The target is a DUF4258 domain-containing protein from Candidatus Methanoperedens nitroreducens, and the sequence used here may be a single domain of it. The site is a largely hydrophobic stretch of strands bordered by loops, and the binder is a 113-residue nanobody.

Target sequence: MDFDCSQHAEMKLKERKISKSEAEDIIKNPESVFLDIETGNLVAVGERKSRPGHRLIIVYSSGERIKLITVIDTSRMEIIKMREKRGRWVRIK

Starting nanobody: EVQLVESGGGVVQPGGSLRLSCVASRIIVSEEVLAWYRQTPGNQRDWLATITTDGSTYYADSVKGRFTVSRDNAKNTVYLQMNSLRPEDTALYYCRDNLGLYWGQGTLVTVSS

Predicted complex (target, then binder):
């Protein structure tokens, strides 16, 4: 699968020591997927297997090629719940 | 293999209406998340509308109130009803299975006098 990364996403992957293959695996087999109705971007959420108790939240665009926009490593799901509650992120899986 | 085939594009005057169709094979549209995108030359594909498995619909601000996404499960088809068309709506329109990573081939809409 051809992946592009924004400069911001490349910085986040490096900072968190997340490989592109970890992000790709979650996009291909996510726990959940959301639509950001302000941007049309997709948000894939899945377990970070190398860090128990943590999830990766992968924001990506689904144009001609998948482009990683940013990645969040978190043990708290409050950011997802807040975005859903405010209506910006809507669950699609 | 999954196929999505768009149709219904054409030339229409400003203020006019068109209905686009996306006929799916090898997936069931009511069990997938289908979306409409459009692309103008030199630009990326812009998200327009999504219909989810439970039938909920979501729209980009640029098309709210003018475009309606729907589906007909018996025909395995998703529609985009486009009303009050403007010259800025001229684009190639694509159907997408957002979870299955499949695109249709596109159907051209031209809005001009």
């Amino acid at each position: 699968m051809d992946f592009d990364c924004s400069q911001h996403a490349e910085m986040k992957l490096k900072e968190r020591k997340i490989s592109k293959s970890e992000a790709e695996d979650i996009i291909k087999n996510p726990e959940s997927v959301f639509l950001d109705i302000e941007t049309g971007n997709l948000v894939a959420v899945g377990e970070r297997k190398s860090r128990p108790g943590h999830r990766l939240i992968i924001v990506y665009s689904s144009g001609e090629r998948i482009k990683l926009i940013t990645v969040i490593d978190t043990s708290r799901m409050e950011i997802i719940k807040m975005r859903e509650k405010r209506g910006r992120w809507v669950r699609i899986k | 293999e999954v196929q999505l085939v768009e149709s219904g594009g054409g030339v229409v005057q400003p203020g006019g209406s068109l209905r686009l169709s996306c006929v799916a094979s090898r997936i069931i549209v009511s069990e997938e998340v289908l979306a409409w995108y459009r692309q103008t030359p030199g630009n990326q594909r812009d998200w327009l509308a999504t219909i989810t498995t439970d039938g909920s619909t979501y729209y980009a601000d640029s098309v709210k109130g003018r475009f309606t996404v729907s589906r007909d499960n018996a025909k395995n088809t998703v529609y985009l009803q486009m009303n009050s068309l403007r010259p800025e709506d001229t684009a190639l329109y694509y159907c997408r299975d957002n979870l299955g990573l499949y695109w249709g081939q596109g159907t051209l809409v031209t809005v001009s006098s």

All structures and binding effects here are computed, not measured. Residues are numbered sequentially along each chain, without an antibody numbering scheme. Each trial is compared with the parent sequence, meaning the best design so far.

Q: The binder's Tyr58, in CDR2, rests against the target's Leu35, Ile37 and Val90. Is Y58I worth making?

A: Probably not; binding is predicted to fall, so the parent sequence stays. No reliable bound structure emerges. Isoleucine is hydrophobic, but may be too short to span the patch that the ring covers.

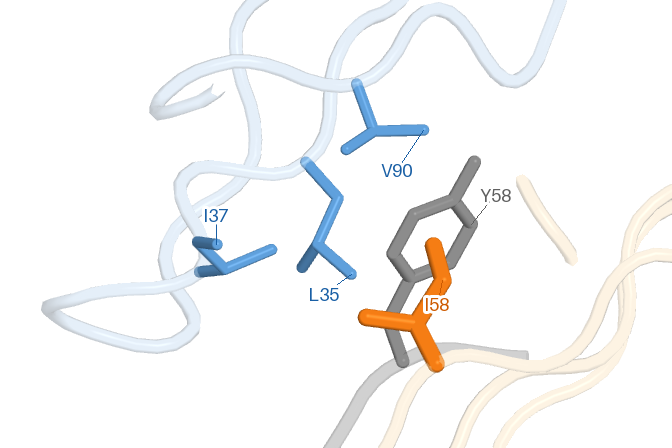
Y58I beside the target's Leu35, Ile37 and Val90, with the old side chain gray, the new one orange and target residues blue. The close-ups each come from a single predicted structure, whose polar contacts are dashed; the text goes by what most predictions agree on, which may be fewer bonds.

Q: The binder's Thr53, also in CDR2, has no consistent contact with the target. What is the effect of T53S?

A: Neutral, by prediction, and it is not kept. Serine stays off the target too, so the missing methyl group probably matters little. The binder's Leu99 picks up a contact with target Ile92, without evident benefit.

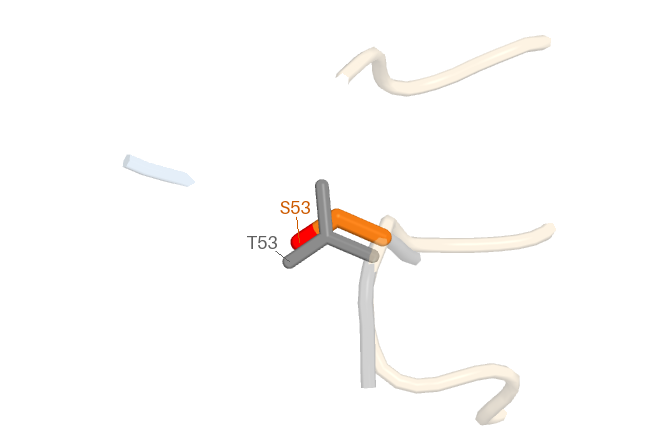
T53S, with no target residue near enough to draw.

Q: Val29, in the binder's CDR1, makes no lasting target contact. Does V29I improve binding?

A: No, it is predicted to be roughly neutral, and valine stays. The extra carbon finds nothing on the target to settle against.

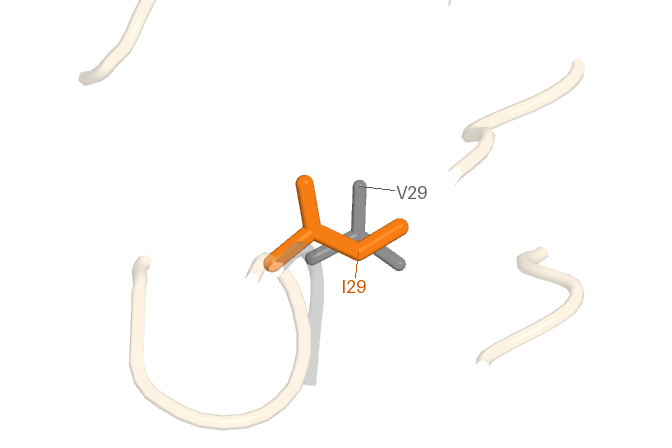
V29I, with no target residue close enough to show.

Q: Y58W puts a larger ring where the binder's tyrosine meets target Leu35, Ile37 and Val90. Does that push affinity up or down?

A: Down, in the prediction, so it is dropped. The complex can no longer be modelled with confidence. Aromatic character alone seems insufficient, perhaps because the indole has the wrong shape for this patch.

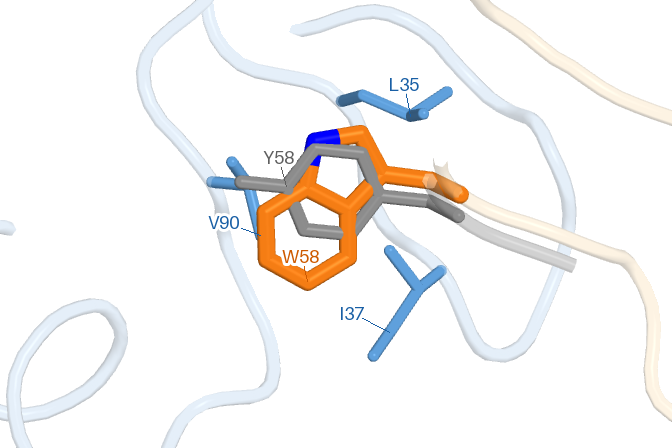
Y58W with the target's Leu35, Ile37 and Val90.

Q: In CDR2, the binder's Thr50 touches target Leu35, while its Tyr59 has no steady contact. Do T50W and Y59V together help or hurt?

A: They hurt predicted binding badly, leave no dependable pose and are discarded. Tryptophan could crowd the space by Leu35, or losing Tyr59 could unsettle the nanobody itself. This trial cannot separate the two.

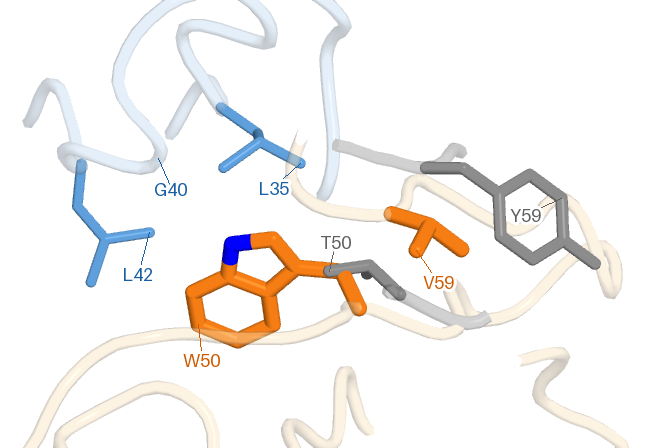
T50W and Y59V, with the target's Leu35, Gly40 and Leu42.

Q: Y58F removes only the hydroxyl from the binder ring lying on target Leu35, Ile37 and Val90. Worth it?

A: Probably not; weaker binding is expected, and tyrosine stays. Even this small change leaves the binding mode uncertain. The hydroxyl appears to matter, although the tyrosine's packing contacts do not explain why.

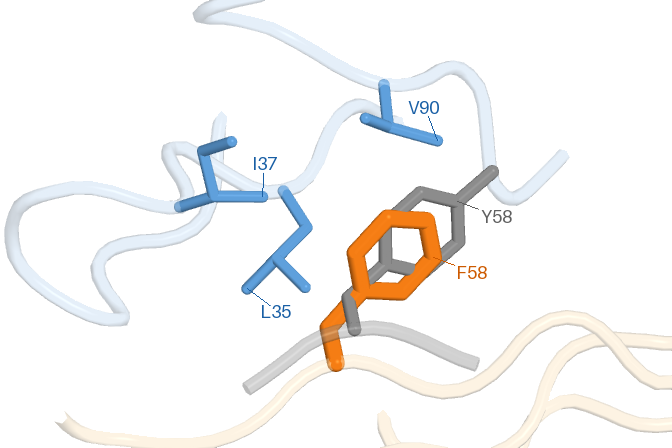
Y58F next to the target's Leu35, Ile37 and Val90.

Q: The binder's Asn98, in CDR3, sits against target Leu42. What does N98L do to binding?

A: The predicted effect is positive, and N98L joins the parent sequence. Leucine keeps the Leu42 contact, and the binder's Arg96 gains a hydrogen bond to the backbone of target Ser62. Leucine resembles asparagine in size and branching, so it may fit the same space while letting the loop settle a little differently.

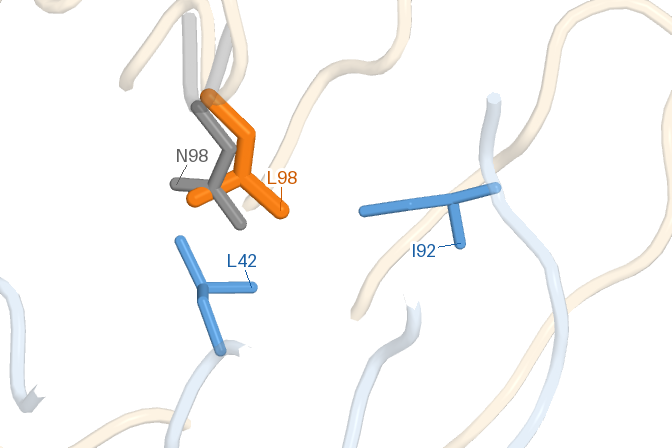
N98L with the target's Leu42 and Ile92.

Q: In this parent sequence, the binder's Tyr58 touches target Ile37 and Val90. Does Y58M improve binding?

A: No, it makes predicted binding much worse and is left behind. No trustworthy pose is found. A flexible methionine is probably a poor substitute for a flat, rigid ring.

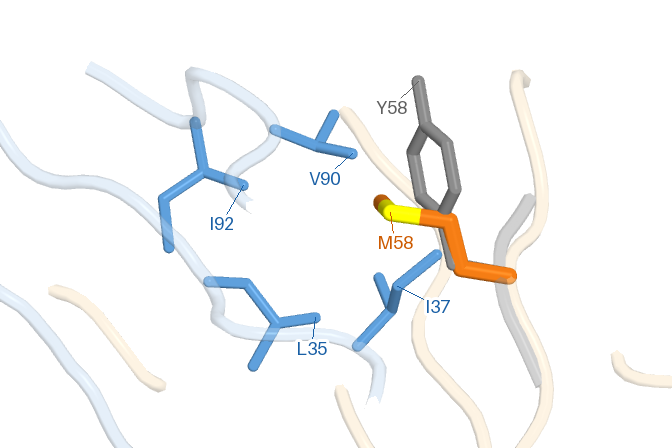
Y58M among the target's Leu35, Ile37, Val90 and Ile92.

Q: The binder's Val33, in CDR1, leans on target Ile92. Which way does V33K move affinity?

A: Down, according to the model, so valine stays. Lysine still touches Ile92 and adds a hydrogen bond to its backbone, and the binder's Leu98 now reaches Ile92 too. The cost of confining a long, charged side chain beside a hydrophobic one may outweigh those additions.

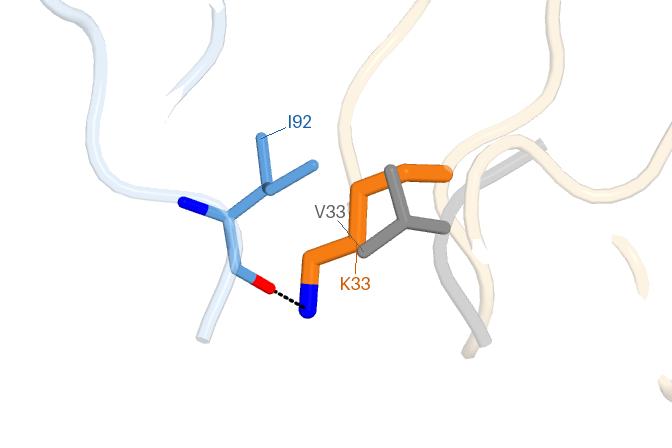
V33K against the target's Ile92.

Q: In CDR3, the binder's Leu98 contacts target Leu42, and its Leu99 contacts target Val33 and Lys93. Does combining L98W and L99W help or hurt?

A: It hurts, with a large predicted loss, and neither mutation is kept. The model cannot place the nanobody confidently. Adjacent tryptophans may overfill the space, though either one could be responsible.

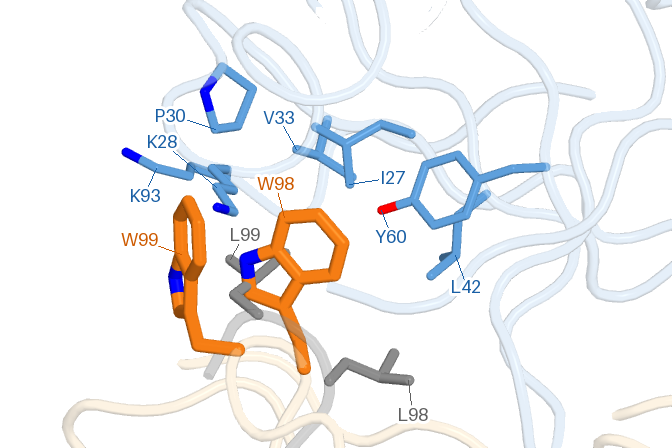
L98W and L99W, with target residues including Val33, Leu42 and Lys93.

Q: The binder's Ile28 and Glu31, both in CDR1, make no consistent target contact. Are I28S and E31D worth making together?

A: Not for binding; no real change is expected, and the parent sequence stands. Both new residues remain off the target. A hydrogen bond appears elsewhere, between binder Gln39 and target Glu64, but brings no clear advantage.

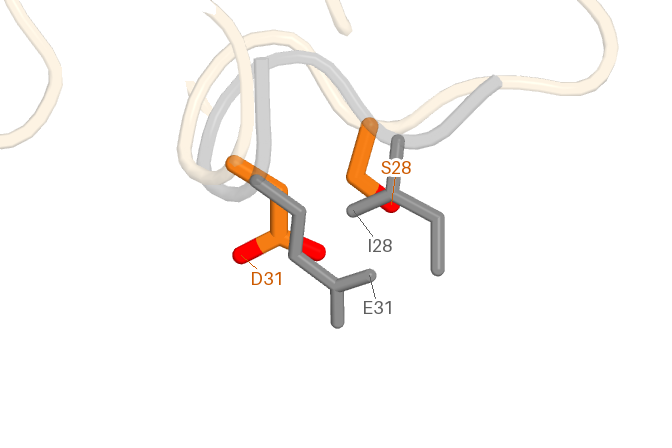
I28S and E31D, with no target residue within drawing range.

Q: The binder's Leu101, in CDR3, touches target Ile66. What is the effect of L101F?

A: Positive, as modelled, and the mutation is carried forward. Phenylalanine keeps Ile66 and also reaches the target's Met1 and Ile27, while binder Thr52 regains its starting contact with target Ile92. The larger ring probably covers hydrophobic surface that leucine leaves open.

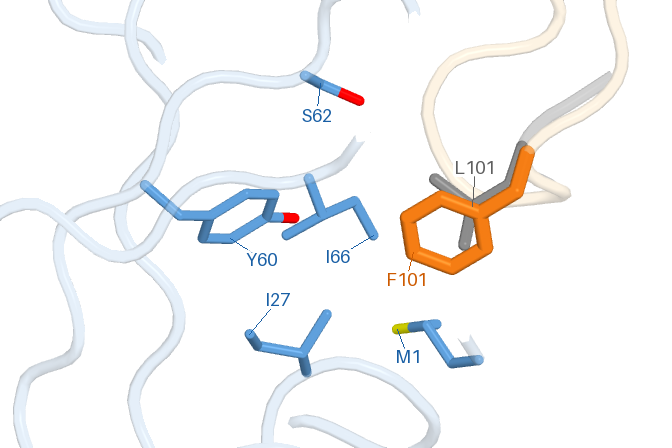
L101F with the target's Met1, Ile27, Tyr60, Ser62 and Ile66.

Q: The binder's Tyr58 lies on target Leu35, Ile37 and Val90. Its Arg96, in CDR3, packs against target Ser62 and hydrogen-bonds to that residue and to the backbone of Gly63. Does Y58V with R96A improve binding?

A: No, predicted binding is far worse, and both are set aside. No convincing complex forms in the model. The earlier substitutions make position 58 a suspect, but alanine also removes the arginine's polar reach, and their shares are unknown.

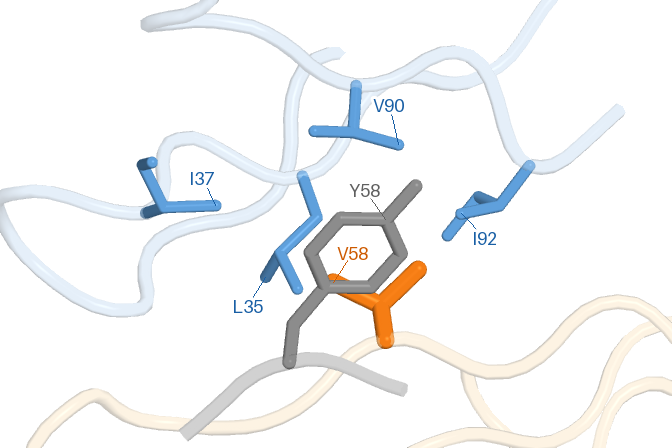
Y58V with the target's Leu35, Ile37, Val90 and Ile92.

Q: L99A shortens the binder side chain that meets target Val33 and Lys93. Does affinity go up or down?

A: Down, by prediction, so leucine stays. Alanine only grazes target Ile92 and Lys93. Binder Leu98 gains a contact with Ile92, but Thr52 loses its own, Tyr58 slips off target Leu35, and Arg96 loses its hydrogen bond to target Gly63. Leu99 may therefore help seat the wider interface.

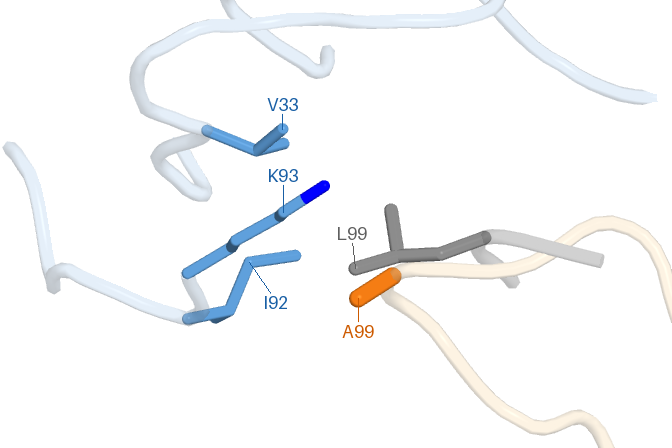
L99A near the target's Val33, Ile92 and Lys93.

Q: The binder's Glu32, in CDR1, has no steady target contact, and its Leu98 rests on target Leu42. Do E32R and L98D together help or hurt?

A: They help predicted binding, and both enter the parent sequence. Arg32 stays off the target, and Asp98 still touches Leu42. The binder's Arg96 loses its hydrogen bonds to target Ser62 and Gly63, while framework residues move in: Tyr37 and Trp103 onto Ser62, and Arg45 onto Gly63.

These contacts do not clearly explain the gain, and neither mutation can be credited alone. Position 98 evidently need not be hydrophobic, at least alongside Arg32.

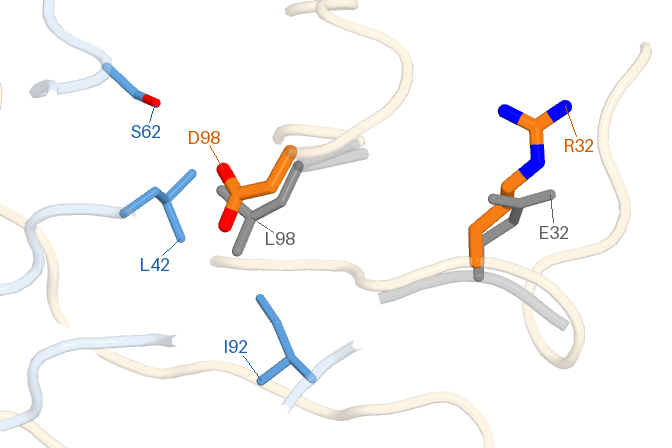
L98D and E32R, with the target's Leu42, Ser62 and Ile92.

Q: The binder's Thr50 nestles against target Leu35. Is T50Q worthwhile?

A: Probably not; binding is predicted to fall sharply, and threonine is retained. Glutamine still touches Leu35, though binder Arg45 loses its contact with target Gly63. That modest change hardly explains so large a drop. A longer polar side chain may fit poorly in a tight, hydrophobic spot.

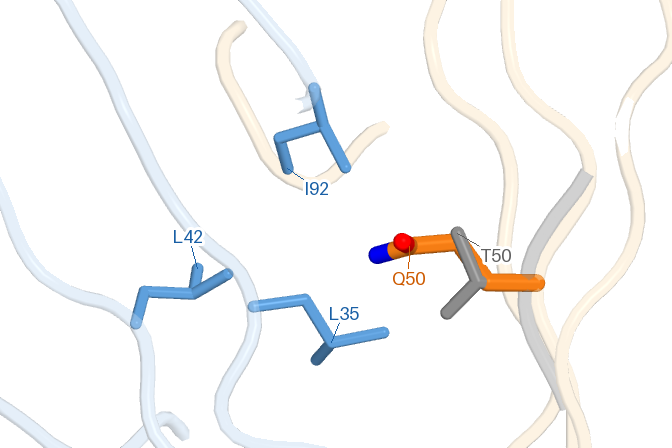
T50Q with the target's Leu35, Leu42 and Ile92.

Q: The binder's Phe101 covers target Met1, Ile27 and Ile66. What is the effect of F101N?

A: Strongly negative, in the prediction, so phenylalanine stays. Asparagine merely brushes Ile66. Binder Arg96 recovers a hydrogen bond to target Ser62, but Arg45 loses its packing against target Gly63 and Glu64, and Thr52 leaves target Ile92. Together with the leucine result, this suggests the position rewards hydrophobic coverage.

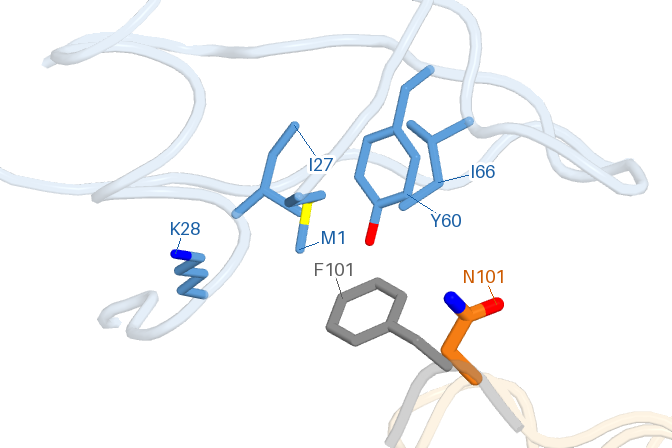
F101N with the target's Met1, Ile27, Lys28, Tyr60 and Ile66.

The best design overall carries E32R, N98D (reached by way of leucine) and L101F. It is predicted to bind far better than the starting nanobody, with a confidently modelled interface.

Final nanobody: EVQLVESGGGVVQPGGSLRLSCVASRIIVSERVLAWYRQTPGNQRDWLATITTDGSTYYADSVKGRFTVSRDNAKNTVYLQMNSLRPEDTALYYCRDDLGFYWGQGTLVTVSS

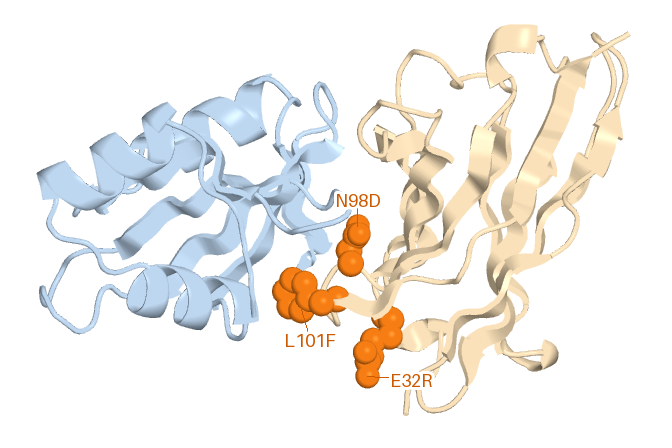
The whole final complex, with the target pale blue, the binder pale orange and side chains that differ from the start shown as orange spheres.

So what does this target want from a binder? The predictions favor well-fitted cover for its hydrophobic patches: phenylalanine at binder position 101 over target Met1, Ile27 and Ile66, and tyrosine at 58 over Leu35, Ile37 and Val90. Even phenylalanine falls short at 58. They also favor leucine at 99 against the target's Val33 and Lys93, and compact residues at 33 and 50, with valine by target Ile92 and threonine by Leu35. Position 98, beside target Leu42, accepts a medium-sized side chain, and does best as aspartate paired with Arg32.

Around these, the modelled binder lays Trp47 on target Leu35, Ile37 and Gly40. Its Tyr37, Arg45, Arg96 and Trp103 meet the target loop from Ser62 to Glu64, where Arg45 forms a salt bridge with Glu64. None of these binder residues is tested alone.

The predictions argue against replacing Tyr58, shrinking positions 99 or 101, putting long polar side chains at 33 or 50, and placing tryptophans at both 98 and 99. The changes tried at 28, 29, 31 and 53, away from the target, offer no expected gain.